Scientist: The target is a plasmid stabilization system protein from Bacillota, and the site mixes oily and aromatic side chains with acids and amides, spread over helices and a looping tail. How does an antibody cover the nonpolar parts while satisfying the polar ones?

The target sequence: MQEYKVILTWEAVYDITQIAEYIETKFGRERADQFQYDIQQEIEKLGYQTERFLKTQLFYRNYAIHKKPFSPSIIFYVKIEFTDEIHVLRVLREERNWEKMLEKQQKYTYPE

The starting antibody Fv: VH: QVQLQESGPGLVKPSETLSLTCTVSGFTVSSNANHWVRQAPGKGLEWLGVILIFGITYYNTPFTSRLTISVDTSKNQFSLKLSSVTAADTAVYYCARATNRPFDHWGQGTLVTVSS VL: EIVLTQSPDFQSVTPKEKVTITCRASQSVDTFLHWYQQKPDQSPKLLIKHASTLVSGIPSRFSGSGSGTDFTLTINSLEAEDAATYYCQQSYSNPFTFGQGTKLEIK

Colleague: We can compare variants, numbering sequentially along each chain and marking the antibody's residues heavy or light. All structures and outcomes here are computed, with nothing measured in a lab.

Scientist: The first round is heavy S31L, in CDR-H1. The serine lies against target Ala20 and hydrogen-bonds to Gln36. What does leucine do?

Colleague: It makes a better predicted binder, which becomes the working design. Leucine gives up the hydrogen bond and rests against both residues. Its larger nonpolar surface probably covers this patch better, though some contacts elsewhere shift.

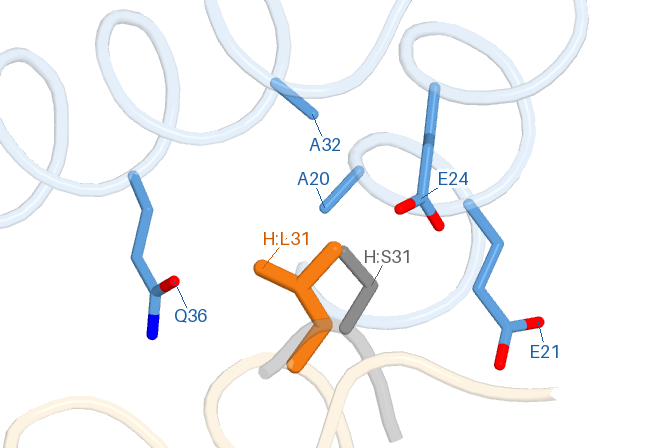
Heavy S31L near target Ala20 and Gln36, with the old side chain gray, the new one orange and target residues blue. The close-ups each come from a single predicted structure, whose polar contacts are dashed; the text goes by what most predictions agree on, which may be fewer bonds.

Scientist: What about heavy I53P, in CDR-H2? The isoleucine sits against target Val13 and Ile16.

Colleague: That ranks far lower. Proline only grazes target Val13, Thr17 and Gln36. With these neighbors in the loop, its short, rigid ring apparently cannot replace the isoleucine's packing.

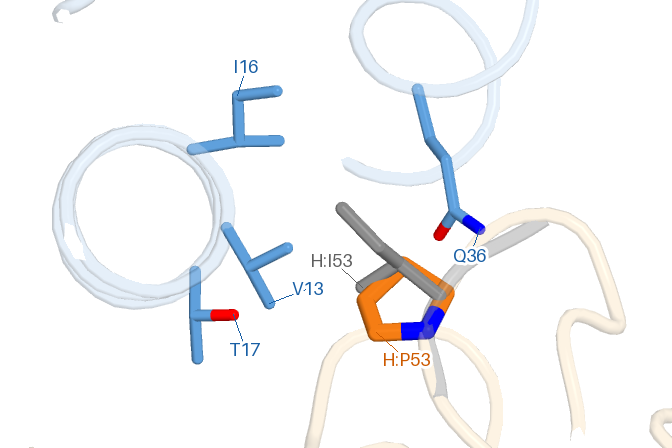
Heavy I53P beside target Val13, Ile16, Thr17 and Gln36.

Scientist: Next door, heavy Leu52 touches target Trp10 and Pro111. How does heavy L52K fare?

Colleague: It comes out far behind, and the prediction finds no reliable placement for the antibody. Burying a charge against those nonpolar rings is a likely cause.

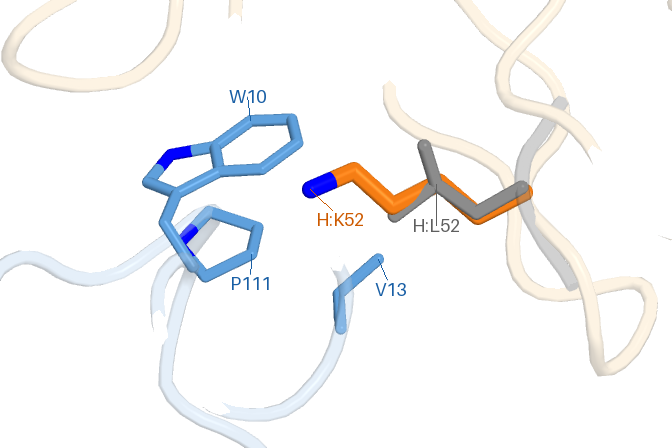
Heavy L52K overlaid on the earlier pose, with target Trp10, Val13 and Pro111.

Scientist: In CDR-H3, heavy Thr99 just brushes target Tyr14. And heavy T99L?

Colleague: It is a poorer predicted binder. Leucine makes no lasting contact with the target, so the contacts say little about why.

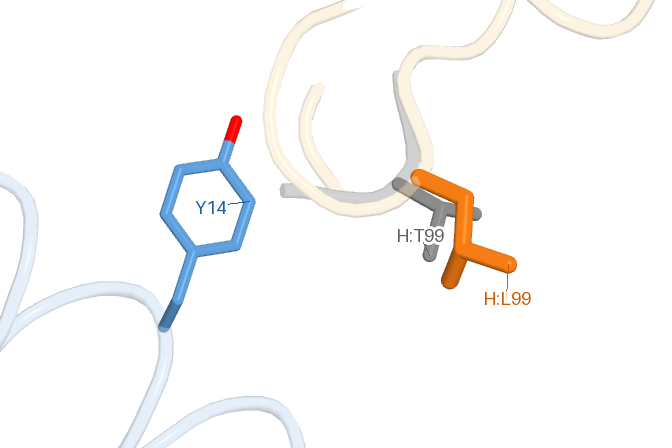
Heavy T99L near target Tyr14.

Scientist: Take heavy I53P/R101G. The isoleucine meets target Val13 and Ile16, while the arginine lies on target Trp10, forms a salt bridge with Glu11 and hydrogen-bonds to Thr109.

Colleague: The pair is computed to be strongly unfavorable, with no dependable pose. Glycine cannot supply the arginine's interactions, but the proline was already damaging alone, so the glycine's share is unknown.

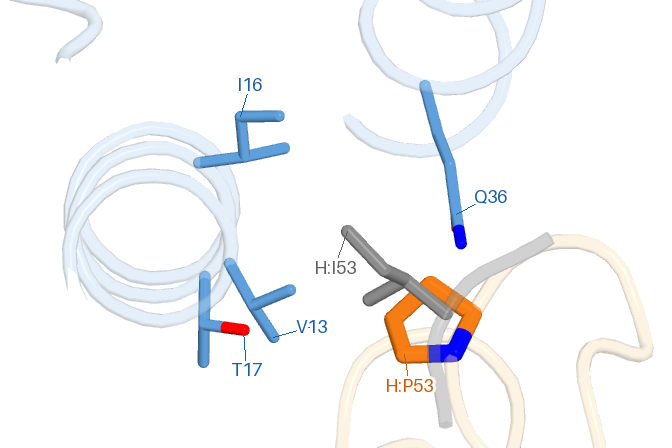
Heavy I53P overlaid on the earlier pose, with target Val13, Ile16 and Thr17.

Scientist: How about heavy S30K/N32T? The serine's backbone hydrogen-bonds to target Gln36, and the asparagine skims target Thr17 and Glu21.

Colleague: It ranks lower. Lysine keeps the backbone bond and also leans on target Gln36, while threonine skims Thr17. Packing around target Tyr14 rearranges, but nothing clearly explains the decline.

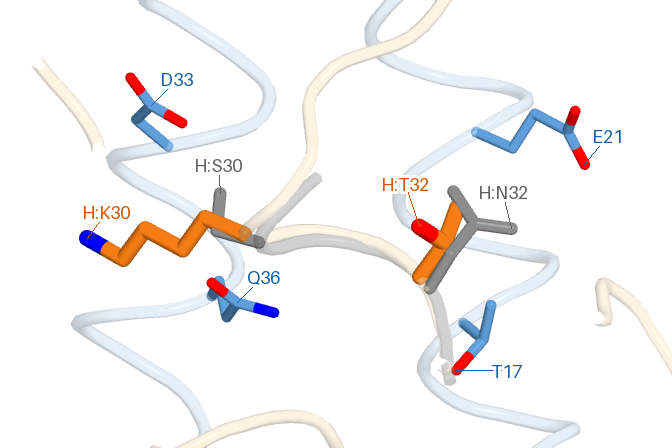
Heavy S30K/N32T with target Thr17, Glu21, Asp33 and Gln36.

Scientist: Now heavy A33V/light Y92L. The alanine has no steady partner, and the tyrosine, in CDR-L3, hydrogen-bonds to target Lys107 and rests on Thr109.

Colleague: This comes out ahead in the prediction, and both changes join the working design. Valine reaches target Trp10 and Tyr14, while leucine stays on Thr109 without the hydrogen bond. Filling space beside the aromatic rings may be the benefit, though neither change is tested alone.

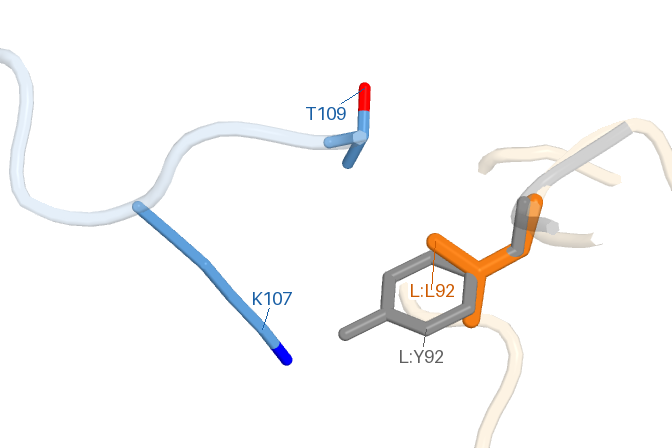
Light Y92L beside target Lys107 and Thr109.

Scientist: Heavy Leu31 covers target Ala20 and Gln36, and heavy Asn100 grazes target Tyr14. What happens with heavy L31R/N100G?

Colleague: The ranking hardly moves, so the working design stays. Arginine keeps those contacts and adds others, including salt bridges to target Glu24 and Asp33, and glycine's backbone hydrogen-bonds to Tyr14. The cost of pulling charges out of water may cancel the gains.

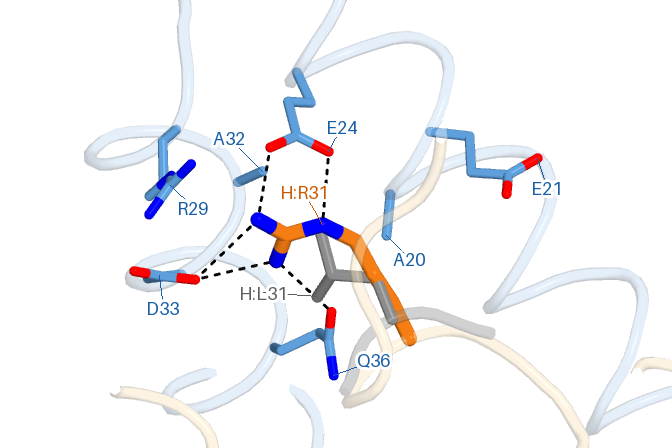
Heavy L31R among target Ala20, Glu24, Asp33 and Gln36.

Scientist: And heavy F54Y/Y58L? The phenylalanine nestles among target Leu8, Ile16, Gln36, Ile39, Gln40 and Ile43, and the tyrosine lies along target Pro111 and Glu112.

Colleague: It ranks about level and is not kept. Heavy Tyr54 hydrogen-bonds to the backbone of target Gln36 but loses the isoleucines, while heavy Leu58 holds the tail and adds target Trp10. Those gains and losses may balance.

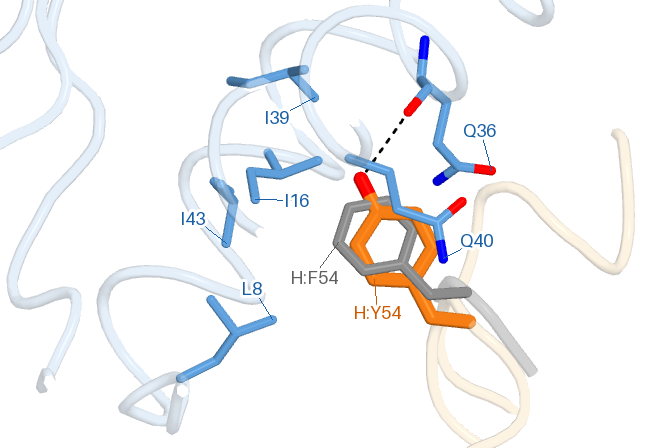
Heavy F54Y among target Leu8, Ile16, Gln36, Ile39, Gln40 and Ile43.

Scientist: In CDR-L1, light Phe32 rests on target Thr109. Does light F32R matter?

Colleague: It is computed to be roughly neutral, so phenylalanine stays. Arginine exchanges that packing for a salt bridge with target Glu11, seemingly an even trade.

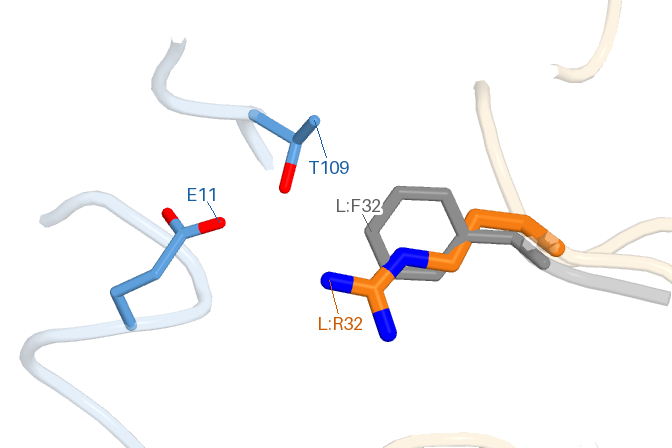
Light F32R with target Glu11 and Thr109.

Scientist: Consider heavy S30T/N100F. The serine has its backbone bond to target Gln36, and the asparagine its faint touch on Tyr14.

Colleague: The prediction is essentially unchanged, and neither carries forward. Threonine keeps the bond, and phenylalanine settles against target Tyr14 and Gln18. The contacts don't explain why that extra packing brings no advantage.

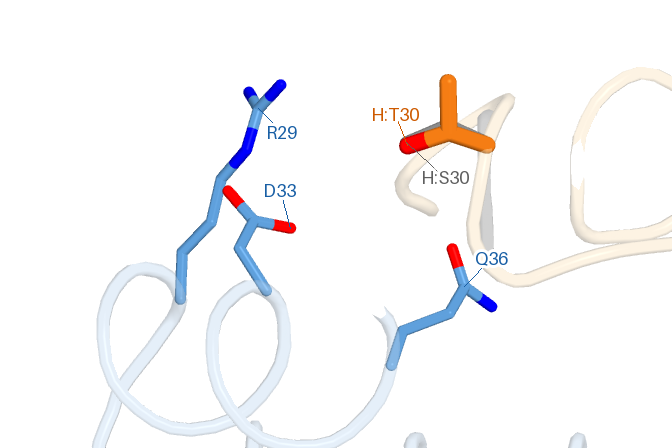
Heavy S30T near target Arg29, Asp33 and Gln36.

Scientist: What of heavy L52V/I53P? The leucine now touches target Trp10, Val13 and Pro111, and the isoleucine Val13 and Ile16.

Colleague: The pair ranks higher and enters the working design. Valine keeps target Trp10 and Val13, proline sits against Thr17, and heavy Val50 now reaches target Trp10. Proline alone was strongly unfavorable, so a smaller neighbor may let the loop seat differently. But valine is never tested alone, and heavy A33V/light Y92L has also arrived since then.

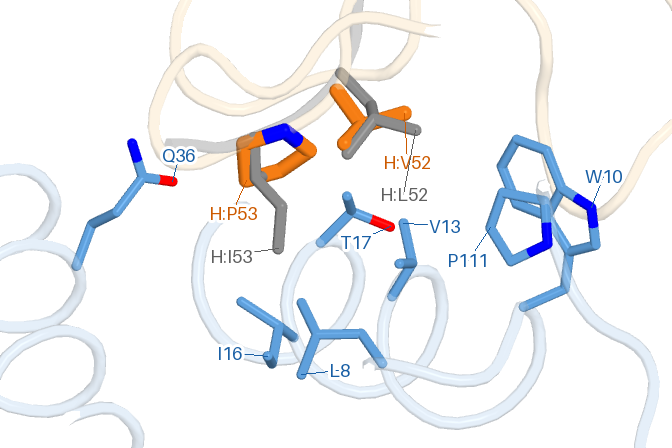
Heavy L52V/I53P with target Trp10, Val13, Ile16 and Thr17.

Scientist: Then heavy V50F/N100P, with the valine against target Trp10 and the asparagine brushing Tyr14?

Colleague: That is a much poorer predicted binder. Phenylalanine contacts target Trp10 and Pro111, and proline Trp10 and Tyr14, but heavy Val33 loses target Tyr14 and heavy Ser30 loses its backbone bond. Crowding around the tryptophan or a stiffened CDR-H3 could be responsible.

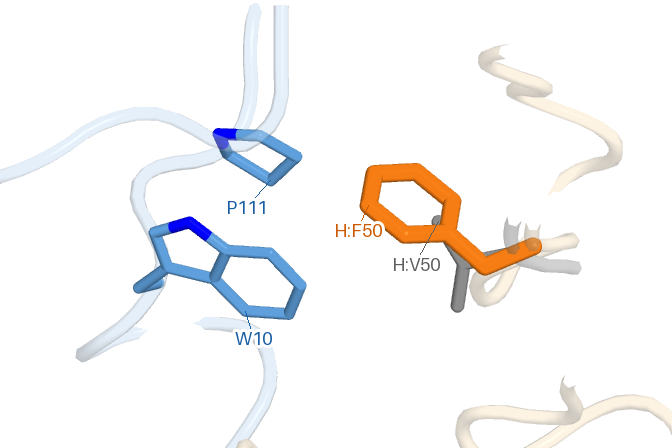
Heavy V50F beside target Trp10 and Pro111.

Scientist: This round is heavy S30T/V33Y. The serine's backbone bonds to target Gln36, and the valine lies against Tyr14.

Colleague: It falls far behind in the prediction, and the antibody sits differently. Tyrosine meets target Val13 and hydrogen-bonds to Thr17, while threonine merely grazes Gln40. Since threonine was tolerated in an earlier pair, the tyrosine's bulk is the likelier cause.

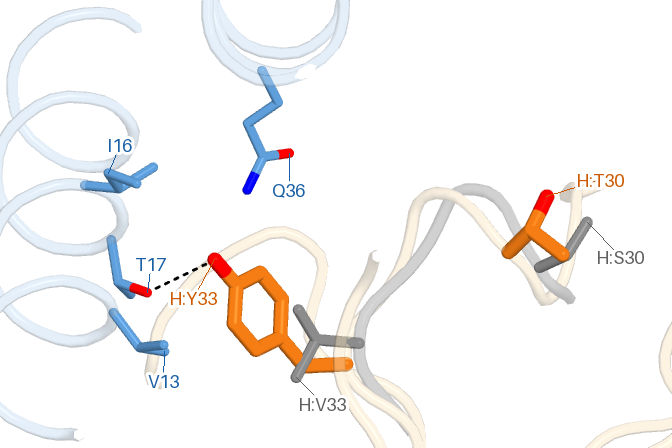
Heavy S30T/V33Y, with the old antibody overlaid on the new pose, near target Val13, Thr17 and Gln36.

Scientist: How does heavy R101Q/light N94M do? The arginine engages target Trp10, Glu11 and Thr109, and the asparagine scarcely reaches Pro111 and Glu112.

Colleague: It is computed to be unfavorable. Glutamine keeps the hydrogen bond to target Thr109 and touches Tyr14, but loses Trp10 and the Glu11 salt bridge. Methionine's new packing against target Trp10 and Pro111 may not compensate, or may itself crowd the site.

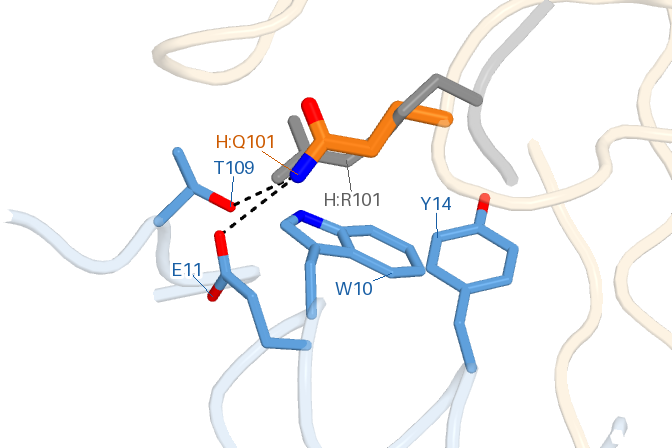
Heavy R101Q with target Trp10, Glu11, Tyr14 and Thr109.

Scientist: And heavy V52I/N100D? The valine contacts target Trp10 and Val13, and the asparagine skims Tyr14.

Colleague: It ranks about the same, leaving the working design as it is. Both replacements keep their predecessors' contacts, suggesting room for one more carbon at heavy position 52.

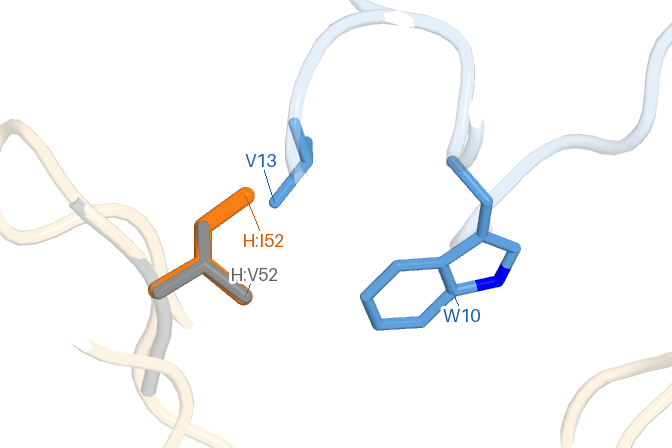
Heavy V52I beside target Trp10 and Val13.

Scientist: What about heavy N100P/light N94F? The heavy asparagine only brushes target Tyr14, and the light one target Pro111 and Glu112.

Colleague: It ranks much lower. Proline presses on target Tyr14, and phenylalanine on Trp10 and Pro111, while heavy Val33 and Val50 lose their aromatic partners. The new rings may displace better-fitting contacts, though their effects cannot be separated.

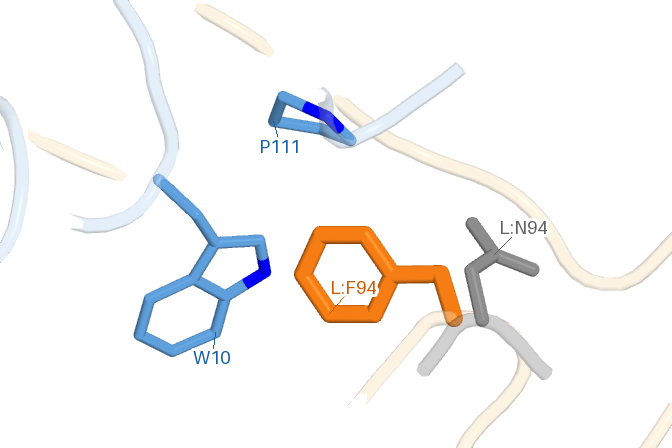
Light N94F, with the old antibody overlaid on the new pose, near target Trp10 and Pro111.

Scientist: Heavy Thr28 hydrogen-bonds to target Glu24 and leans on Arg29, while heavy Ala98 grazes target Tyr14. What does heavy T28S/A98K give?

Colleague: A far poorer predicted binder. Serine switches its hydrogen bond to target Arg29, lysine finds no steady partner, and heavy Arg101 comes off target Trp10. A long, charged side chain at the base of CDR-H3 may disturb that loop, but the serine could contribute too.

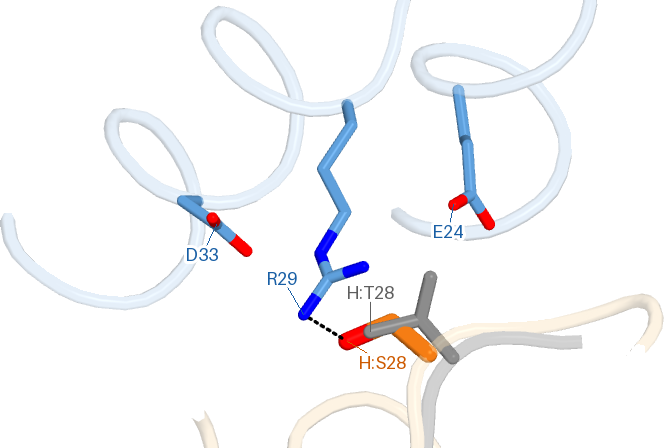
Heavy T28S near target Glu24, Arg29 and Asp33.

Scientist: Which design ranks highest overall?

Colleague: The one carrying heavy S31L/A33V/L52V/I53P and light Y92L. It is a far better predicted binder than the start, with a confidently modelled interface.

Its sequence: VH: QVQLQESGPGLVKPSETLSLTCTVSGFTVSLNVNHWVRQAPGKGLEWLGVIVPFGITYYNTPFTSRLTISVDTSKNQFSLKLSSVTAADTAVYYCARATNRPFDHWGQGTLVTVSS VL: EIVLTQSPDFQSVTPKEKVTITCRASQSVDTFLHWYQQKPDQSPKLLIKHASTLVSGIPSRFSGSGSGTDFTLTINSLEAEDAATYYCQQSLSNPFTFGQGTKLEIK

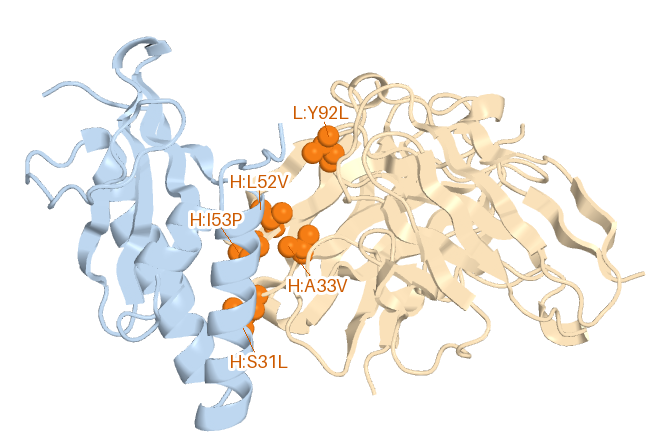
The whole final complex, with the target pale blue, the antibody pale orange and side chains that differ from the start as orange spheres.

Scientist: So what does this target want from a binder?

Colleague: The predictions favor compact nonpolar side chains around target Trp10, Val13 and Tyr14, supplied by valines at heavy 33, 50 and 52 alongside light Phe96. Heavy Pro53 suits target Thr17, but fares well only in variants with valine or isoleucine before it. Heavy Leu31 covers target Ala20 and Gln36, and an aromatic ring at heavy 54 occupies the patch by target Leu8 and Gln40. Arginine appears preferred at heavy 101, where it links target Trp10, Glu11 and Thr109. Heavy Tyr58, light Phe32 and light Leu92 lie along the target's tail, where there is some latitude.

The predictions argue against lysine at heavy 52 and leucine at heavy 99. Less certainly, because those changes come in pairs, they disfavor large rings at heavy 33, heavy 50 or light 94, proline at heavy 100, and lysine at heavy 98. Added salt bridges bring no clear predicted gain, so the favored design is one whose nonpolar side chains fit together without displacing their neighbors.